# Mutations in a minibinder against FabZ

The target is the 3-hydroxyacyl-[acyl-carrier-protein] dehydratase FabZ from Algimonas.

Target sequence: MNYKFPLGRDAVSALLPHAPPALLVDRVLSFDGKSTHAQVDVSPEWDVFRGHFPDRPILPGVLMIEMVAQTGALIGVLGEMVTKGDFLAFTGIDKARFRLPIVPGDTLDLHAELLDVRRNIYRFKGMAVCNGARALTVEFLASPLTFDS

Starting binder sequence: SNEDLYREIMEILAELMEKFGDRFYDMDDPEVKKALTAFLILFNQEPGKFKSEEEIRRFRRENFGLS

The two are predicted to dock like this:
């Protein structure tokens, strides 16, 4: 399947099993066979900001990892690495580093690259970038999971 | 519903932030890393994995030490 980039939110929603509000990637700007560049606009309307923290809203770092993991799952679909009805589901973290707080109104550039595949375990590196600065670096694992059964 | 299940999962996130406090961002802490890994696994297996609030409560106890 040849994709025409950018892929908007409706196209992204069709590629992943995550539905709003769980879908955390707004668009995909490029894919080169093993790496993709995506974006998300961090909405002030997200419920998580009511509790974290009421007077100082900050995106929980684990949701940044999720954003990058969904970007990695898109590599699996765009690269036709999984059977229809499957996606590359997060299974573990090798390492992660949080470098910048992210607040409502920020836009994140999400980068993921497939590093290795071994016995159906996909290893990725990724990062989230805000205004040219790294907010998250992560290496994580994913494996095919059927969502369509 | 999917919205109800998502809300339950995000309540787990809120409780983890309360449990760990300042440690929540310390991925070198094995307890934190284990809990956040389990949370991300749950987040990505939620559609079709859990059929009830009781299954979520069991997952919370077994993986997070939450009630």
């Amino acid at each position: 399947m040849n994709y025409k980039f950018p892929l908007g939110r409706d196209a992204v929603s069709a590629l992943l099993p995550h539905a709003p509000p769980a879908l955390l990637v707004d668009r995909v700007l490029s894919f080169d066979g093993k790496s993709t560049h995506a974006q998300v606009d961090v909405s002030p309307e997200w419920d998580v900001f009511r509790g974290h923290f009421p007077d100082r809203p900050i995106l929980p770092g684990v949701l940044m990892i999720e954003m990058v993991a969904q970007t990695g799952a898109l590599i699996g679909v765009l690269g036709e690495m999984v059977t229809k009805g499957d996606f590359l589901a997060f299974t573990g973290i090798d390492k992660a580093r949080f470098r910048l707080p992210i607040v409502p109104g920020d836009t994140l550039d999400l980068h993921a690259e497939l590093l290795d595949v071994r016995r159906n375990i996909y290893r990725f590196k990724g990062m989230a970038v805000c205004n040219g600065a790294r907010a998250l670096t992560v290496e994580f694992l994913a494996s095919p999971l059927t969502f369509d059964s | 519903s999917n919205e109800d299940l998502y809300r339950e999962i995000m309540e787990i996130l809120a409780e983890l932030m309360e449990k760990f406090g300042d440690r929540f961002y310390d991925m070198d802490d094995p307890e934190v890393k284990k809990a956040l890994t389990a949370f991300l696994i749950l987040f990505n297996q939620e559609p079709g994995k859990f059929k009830s609030e009781e299954e979520i409560r069991r997952f919370r106890r077994e993986n997070f030490g939450l009630s």

All structures and outcomes here are computational predictions of the binding interface, not measurements.

## 1. Leucine 13 to glutamate

In the starting design, which is the first baseline, binder Leu13 in helix 1 rests against target Pro60, Val62 and Leu63. In this model, glutamate appears to leave the binder far worse at binding, so the baseline stands. Glu13 cannot be placed reliably, but a charge probably suits this nonpolar patch poorly.

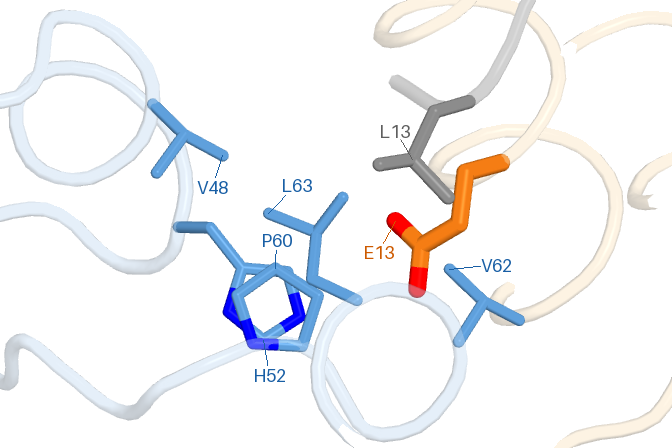
Leucine 13 to glutamate, with the old side chain gray, the new one orange and target residues, including Pro60, Val62 and Leu63, blue. The close-ups each come from a single predicted structure, whose polar contacts are dashed; the description keeps to bonds found in a majority of the models.

## 2. Phenylalanine 43 to tyrosine and glutamate 46 to tyrosine

In binder helix 2, Phe43 contacts target Ala22 and Glu66, while Glu46 has no consistent partner. With both mutations, the predicted verdict is improvement, and this mutant becomes the baseline. Tyr43 keeps those contacts, reaches target His18 and hydrogen-bonds to the Ala22 backbone, while Tyr46 grazes Ala22. This mutant alone cannot show which mutation helps.

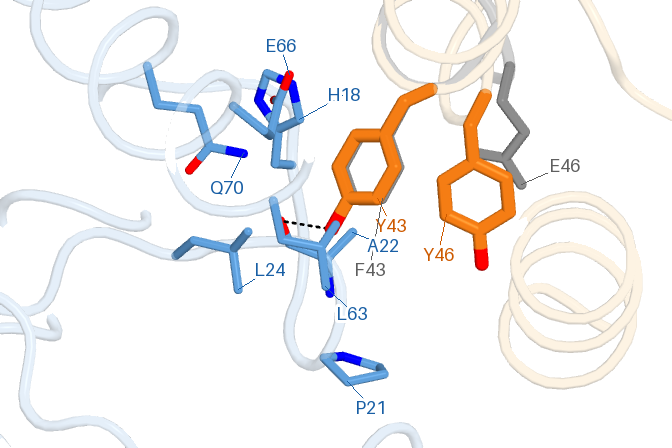
Phenylalanine 43 and glutamate 46 to tyrosine, near target His18, Ala22 and Glu66.

## 3. Tyrosine 25 to asparagine

Binder loop residue Tyr25 lies against target Pro60, Gly61 and Phe98 and hydrogen-bonds to the Gly61 backbone. Asparagine is expected to strengthen binding and is carried forward. Asn25 keeps the hydrogen bond and the Phe98 contact, while binder Leu13 loses target Val62. A compact polar residue may fit the loop more easily, though the contacts do not explain the gain.

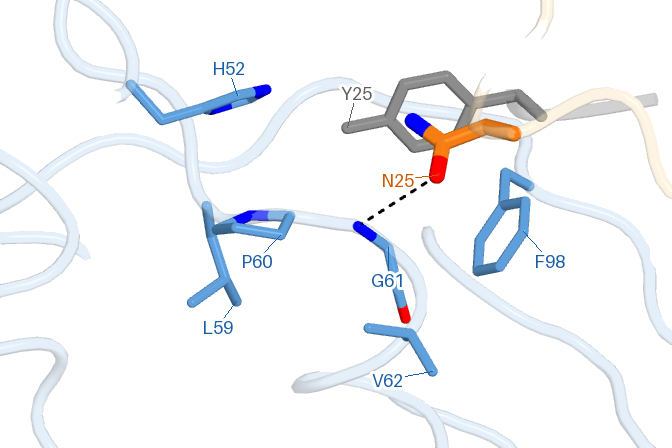
Tyrosine 25 to asparagine, near target Pro60, Gly61 and Phe98.

## 4. Glycine 48 to alanine

Binder Gly48 in helix 2 only brushes target Phe147. In the model, alanine appears to make the design a better binder, and it joins the baseline. Ala48 sits against target Leu145 and Phe147, so its methyl group probably fills a small hydrophobic space and may steady the helix. Nearby, binder Tyr43 trades target His18 for Leu24 and Leu63, and binder Asn44 now hydrogen-bonds to His18 through its own backbone.

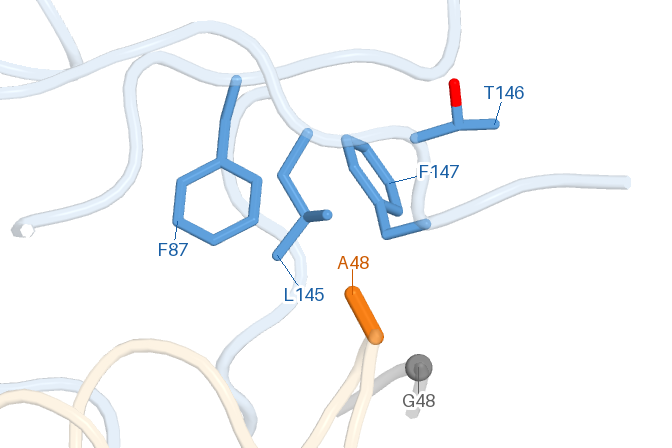
Glycine 48 to alanine, beside target Leu145 and Phe147.

## 5. Lysine 33 to arginine

Binder Lys33 in helix 2 hydrogen-bonds to the backbone of target Asp94. If arginine is introduced, the prediction is essentially no change, and lysine stays. Arg33 bonds to the backbones of target Ile93 and Asp94, suggesting that either long, basic donor serves.

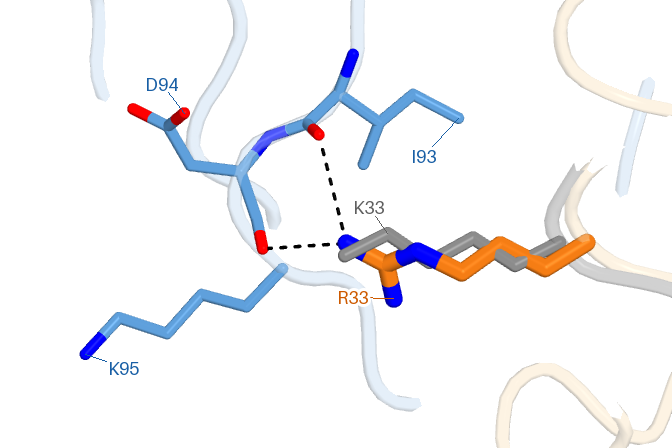
Lysine 33 to arginine, beside target Ile93 and Asp94.

## 6. Leucine 40 to phenylalanine

Binder Leu40 in helix 2 nestles among target Val62, Ile65, Glu66, Phe90 and Ile93. Phenylalanine is expected to weaken binding greatly and is dropped. Phe40 retains all these neighbours except Glu66. The rigid ring is probably too bulky to sit well among them.

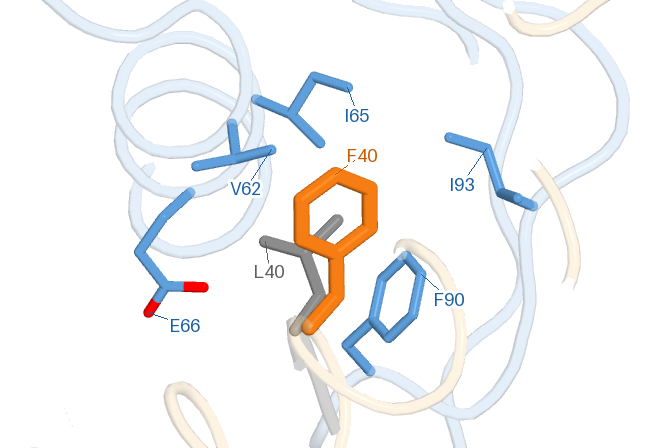
Leucine 40 to phenylalanine, among target Val62, Ile65, Glu66, Phe90 and Ile93.

## 7. Tyrosine 6 to phenylalanine and tyrosine 46 to leucine

Binder Tyr6 in helix 1 touches target Pro21 and Ala22, and binder Tyr46 also leans on Ala22. In this model, the pair appears to leave binding far worse, so both tyrosines remain. Phe6 keeps its contacts, but Leu46 has no stable partner, and binder Leu40 and Tyr43 lose some packing. Losing the ring at 46 is a plausible cause, though the missing hydroxyl at 6 cannot be excluded.

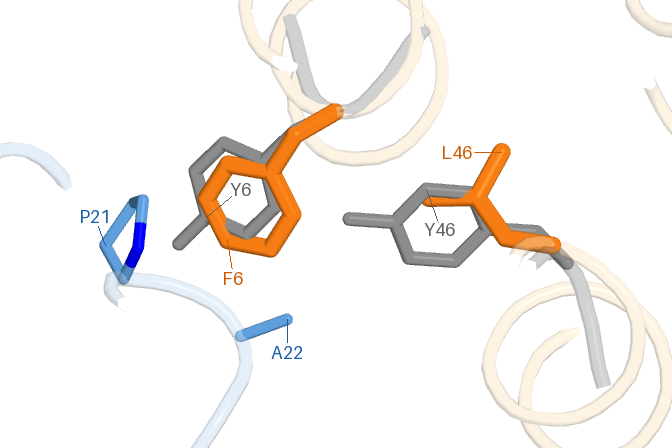
Tyrosine 6 to phenylalanine and tyrosine 46 to leucine, near target Pro21 and Ala22.

## 8. Isoleucine 41 to serine

Binder Ile41 in helix 2 covers Phe90 and Thr91 on a target strand. With serine, the computed verdict is impairment, and the baseline holds. Ser41 hardly reaches either residue, and binder Gln45 loses target Ala89. The small polar side chain likely leaves the strand poorly covered.

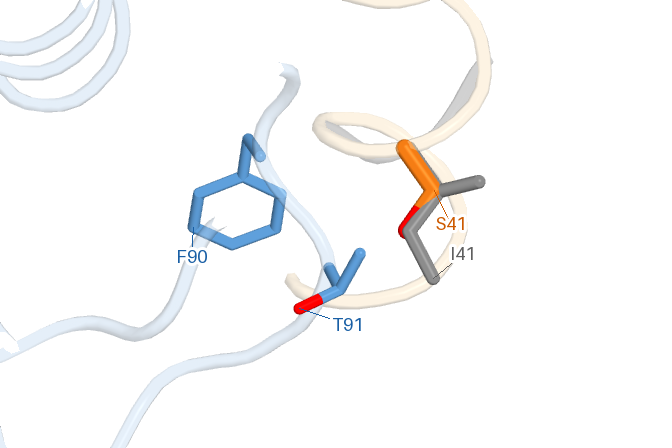
Isoleucine 41 to serine, facing target Phe90 and Thr91.

## 9. Lysine 49 to arginine

Binder Lys49 in helix 2 skims target Leu145. Arginine is expected to leave binding about the same and is not adopted. Arg49 makes the same marginal contact, so neither side chain seems to contribute much.

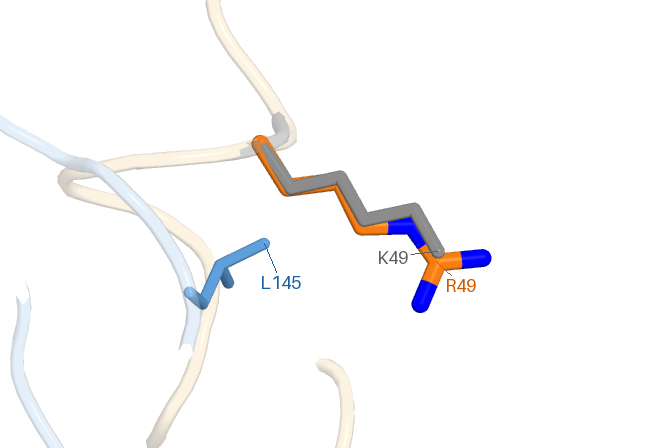
Lysine 49 to arginine, near target Leu145.

## 10. Tyrosine 43 to leucine and phenylalanine 59 to tyrosine

Binder Tyr43 contacts target Ala22, Leu24, Leu63 and Glu66 and hydrogen-bonds to the Ala22 backbone, while binder Phe59 in helix 3 makes no lasting target contact. In the model, this mutant appears to bind no better or worse, and it is set aside. Leu43 touches only Glu66, and Tyr59 stays off the interface. New contacts may compensate, as binder Asn2, Met10 and Leu13 reach target Pro20, Leu63 and Val62, respectively.

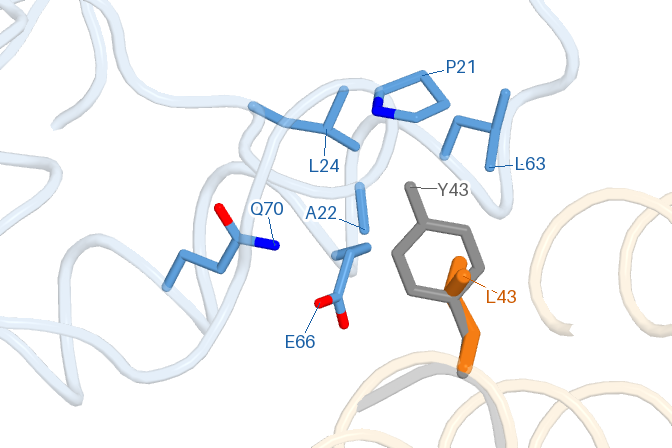
Tyrosine 43 to leucine, near target Ala22, Leu24, Leu63 and Glu66.

## 11. Leucine 40 to valine

Binder Leu40 occupies the site lined by target Val62, Ile65, Glu66, Phe90 and Ile93. If valine replaces it, the predicted result is no real change, so leucine stays. Val40 touches just Ile65 and Phe90, while binder Thr37 gains target Gly92 and Ile93. Valine gives up Glu66 without penalty, which points to bulk as the problem with phenylalanine.

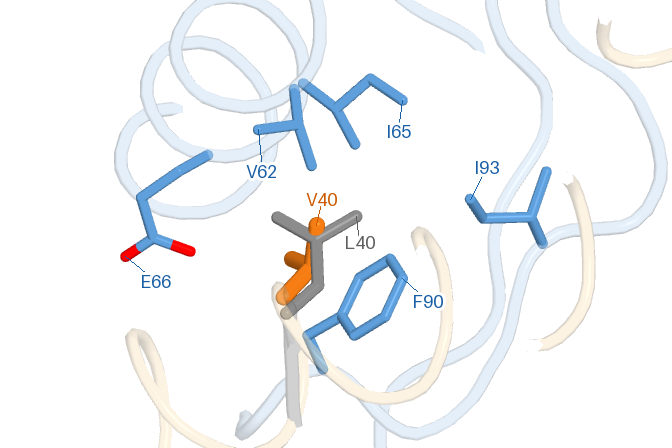
Leucine 40 to valine, among target Val62, Ile65 and Phe90.

## 12. Leucine 36 to tryptophan

Binder Leu36 in helix 2 rests on target Val62. The expectation is that tryptophan weakens binding, and it is not kept. Trp36 still meets only Val62, while binder Met10, Phe24 and Met27 lose target Val48, Val62 and Ile93, respectively. Despite some new contacts elsewhere, the large ring probably displaces its neighbours.

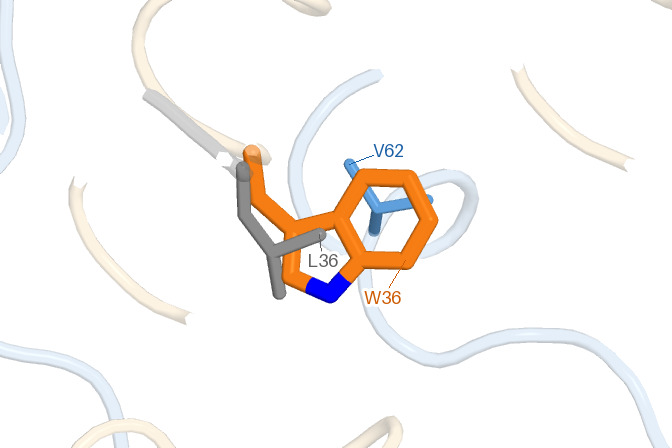
Leucine 36 to tryptophan, beside target Val62.

## 13. Isoleucine 41 to histidine and asparagine 44 to isoleucine

Binder Ile41 touches target Phe90 and Thr91. Binder Asn44 hydrogen-bonds to target Glu66 and the Phe90 backbone, and through its own backbone to His18. In this model, the mutations appear to make binding much worse, and both are discarded. His41 retains only Phe90, and Ile44 lies against target Phe87, Ala89 and Phe90 without hydrogen bonds. Losing that polar network is a likely cost, but His41 may share the blame.

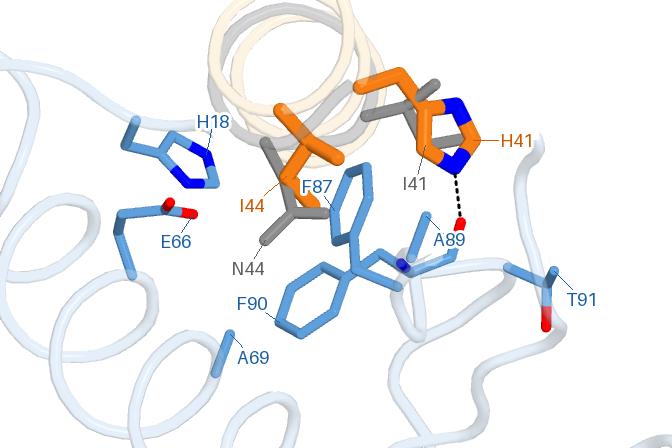
Isoleucine 41 to histidine and asparagine 44 to isoleucine, near target His18, Glu66, Phe90 and Thr91.

## 14. Tyrosine 43 to phenylalanine

Binder Tyr43 hydrogen-bonds to the target's Ala22 backbone and sits against Ala22, Leu24, Leu63 and Glu66. With phenylalanine restored, the computed verdict is about the same, and the baseline keeps tyrosine. Phe43 preserves the packing without the bond. The hydroxyl thus seems dispensable, suggesting that Tyr46 supplies the gain in mutant 2.

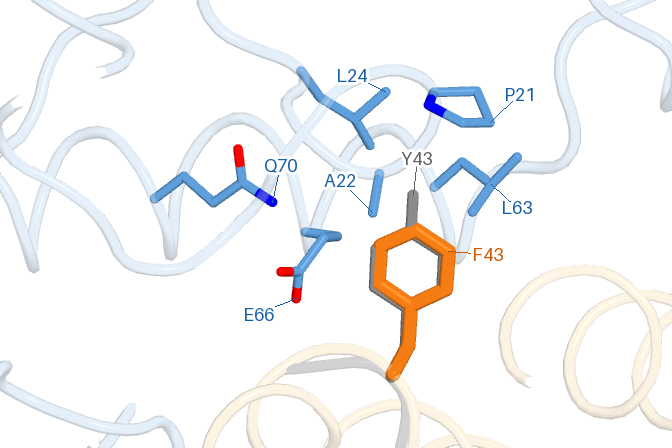
Tyrosine 43 to phenylalanine, near target Ala22, Leu24, Leu63 and Glu66.

## 15. Alanine 48 to serine

Binder Ala48 contacts target Leu145 and Phe147. Serine is expected to weaken binding, so alanine remains. Ser48 loses Phe147, and binder Asn44 loses its backbone bond to target His18. A hydroxyl probably suits this nonpolar spot less well than a bare methyl group.

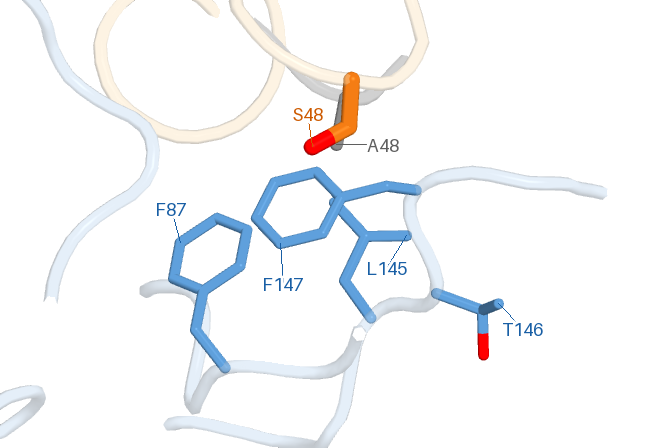
Alanine 48 to serine, beside target Leu145 and Phe147.

## 16. Phenylalanine 24 to glutamate and lysine 49 to proline

Binder loop residue Phe24 leans on target Val62, and binder Lys49 just reaches target Leu145. In the model, the pair appears to leave the binder worse at binding, and neither is retained. Glu24 instead touches and hydrogen-bonds to target His52, while Pro49 has no persistent contact. Lost hydrophobic packing, a proline-distorted helix 2, or both could be responsible.

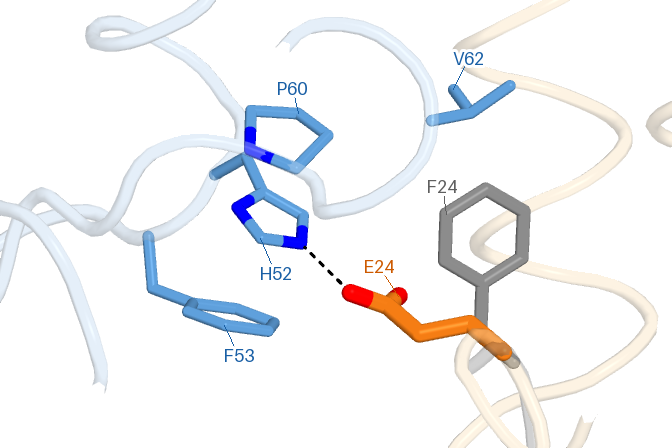
Phenylalanine 24 to glutamate, near target His52 and Val62.

## 17. Proline 47 to histidine

Binder Pro47 in helix 2 fits against target Pro17 and His18. If histidine is introduced, the predicted verdict is severe impairment, and proline stays. His47 keeps both contacts and adds target Phe87, but binder Tyr43 loses target Leu24 and Leu63. Proline's compact, rigid ring may set a local shape that histidine cannot hold.

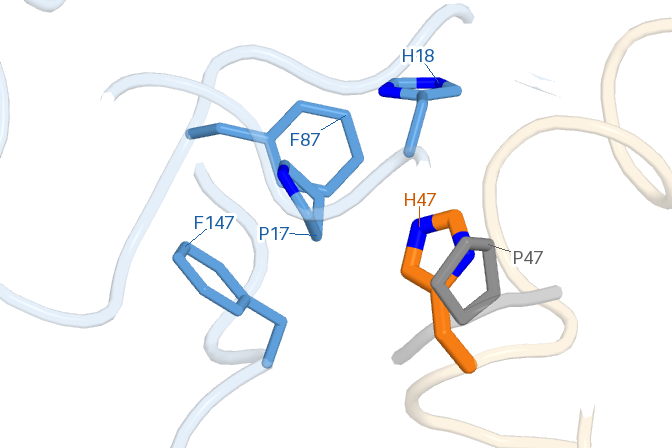
Proline 47 to histidine, near target Pro17, His18 and Phe87.

## 18. Leucine 13 to isoleucine

In the baseline, binder Leu13 contacts target Leu63. Isoleucine is expected to weaken binding sharply and is rejected. Ile13 reaches target Pro60 and Val62 as well, yet binder Phe24, Leu40 and Tyr43 lose target Val62, Ile93 and Leu24, respectively. Branching next to the backbone may shift the helices, though the contacts do not clearly explain so large a loss.

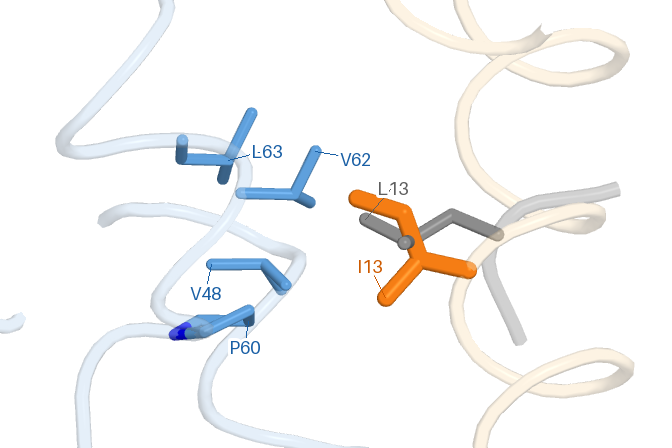
Leucine 13 to isoleucine, near target Pro60, Val62 and Leu63.

## The final design and what the predictions favor

The best design is mutant 4, which carries Asn25, Tyr43, Tyr46 and Ala48. It is predicted to bind far better than the start, with a confidently modelled interface.

Final binder sequence: SNEDLYREIMEILAELMEKFGDRFNDMDDPEVKKALTAFLILYNQYPAKFKSEEEIRRFRRENFGLS

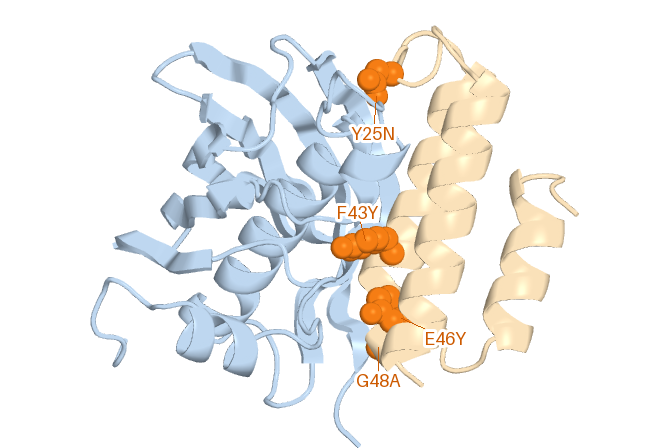
The final complex, with the target pale blue, the binder pale orange and side chains that differ from the start as orange spheres.

The predictions favor closely fitted nonpolar side chains, mostly on binder helix 2. These are leucine or valine at 40 against target Ile65 and Phe90, leucine at 36 on Val62, isoleucine at 41 over Phe90 and Thr91, proline at 47 by Pro17 and His18, and alanine at 48 against Leu145 and Phe147. Helix 1 contributes leucine at 13 beside target Leu63.

They also favor asparagine at binder position 25. Evidence from paired mutations, which is less certain, supports keeping the binder's hydrogen-bonding Asn44 and aromatic Phe24 and Tyr46. Position 43 accepts tyrosine, phenylalanine and apparently leucine, while 33 and 49 take lysine or arginine.

The models argue against large rings at binder positions 36, 40 and 47, glutamate or isoleucine at 13, and serine at 41 or 48. Extra contacts alone do not promise better predicted binding, especially when neighbouring residues lose their own.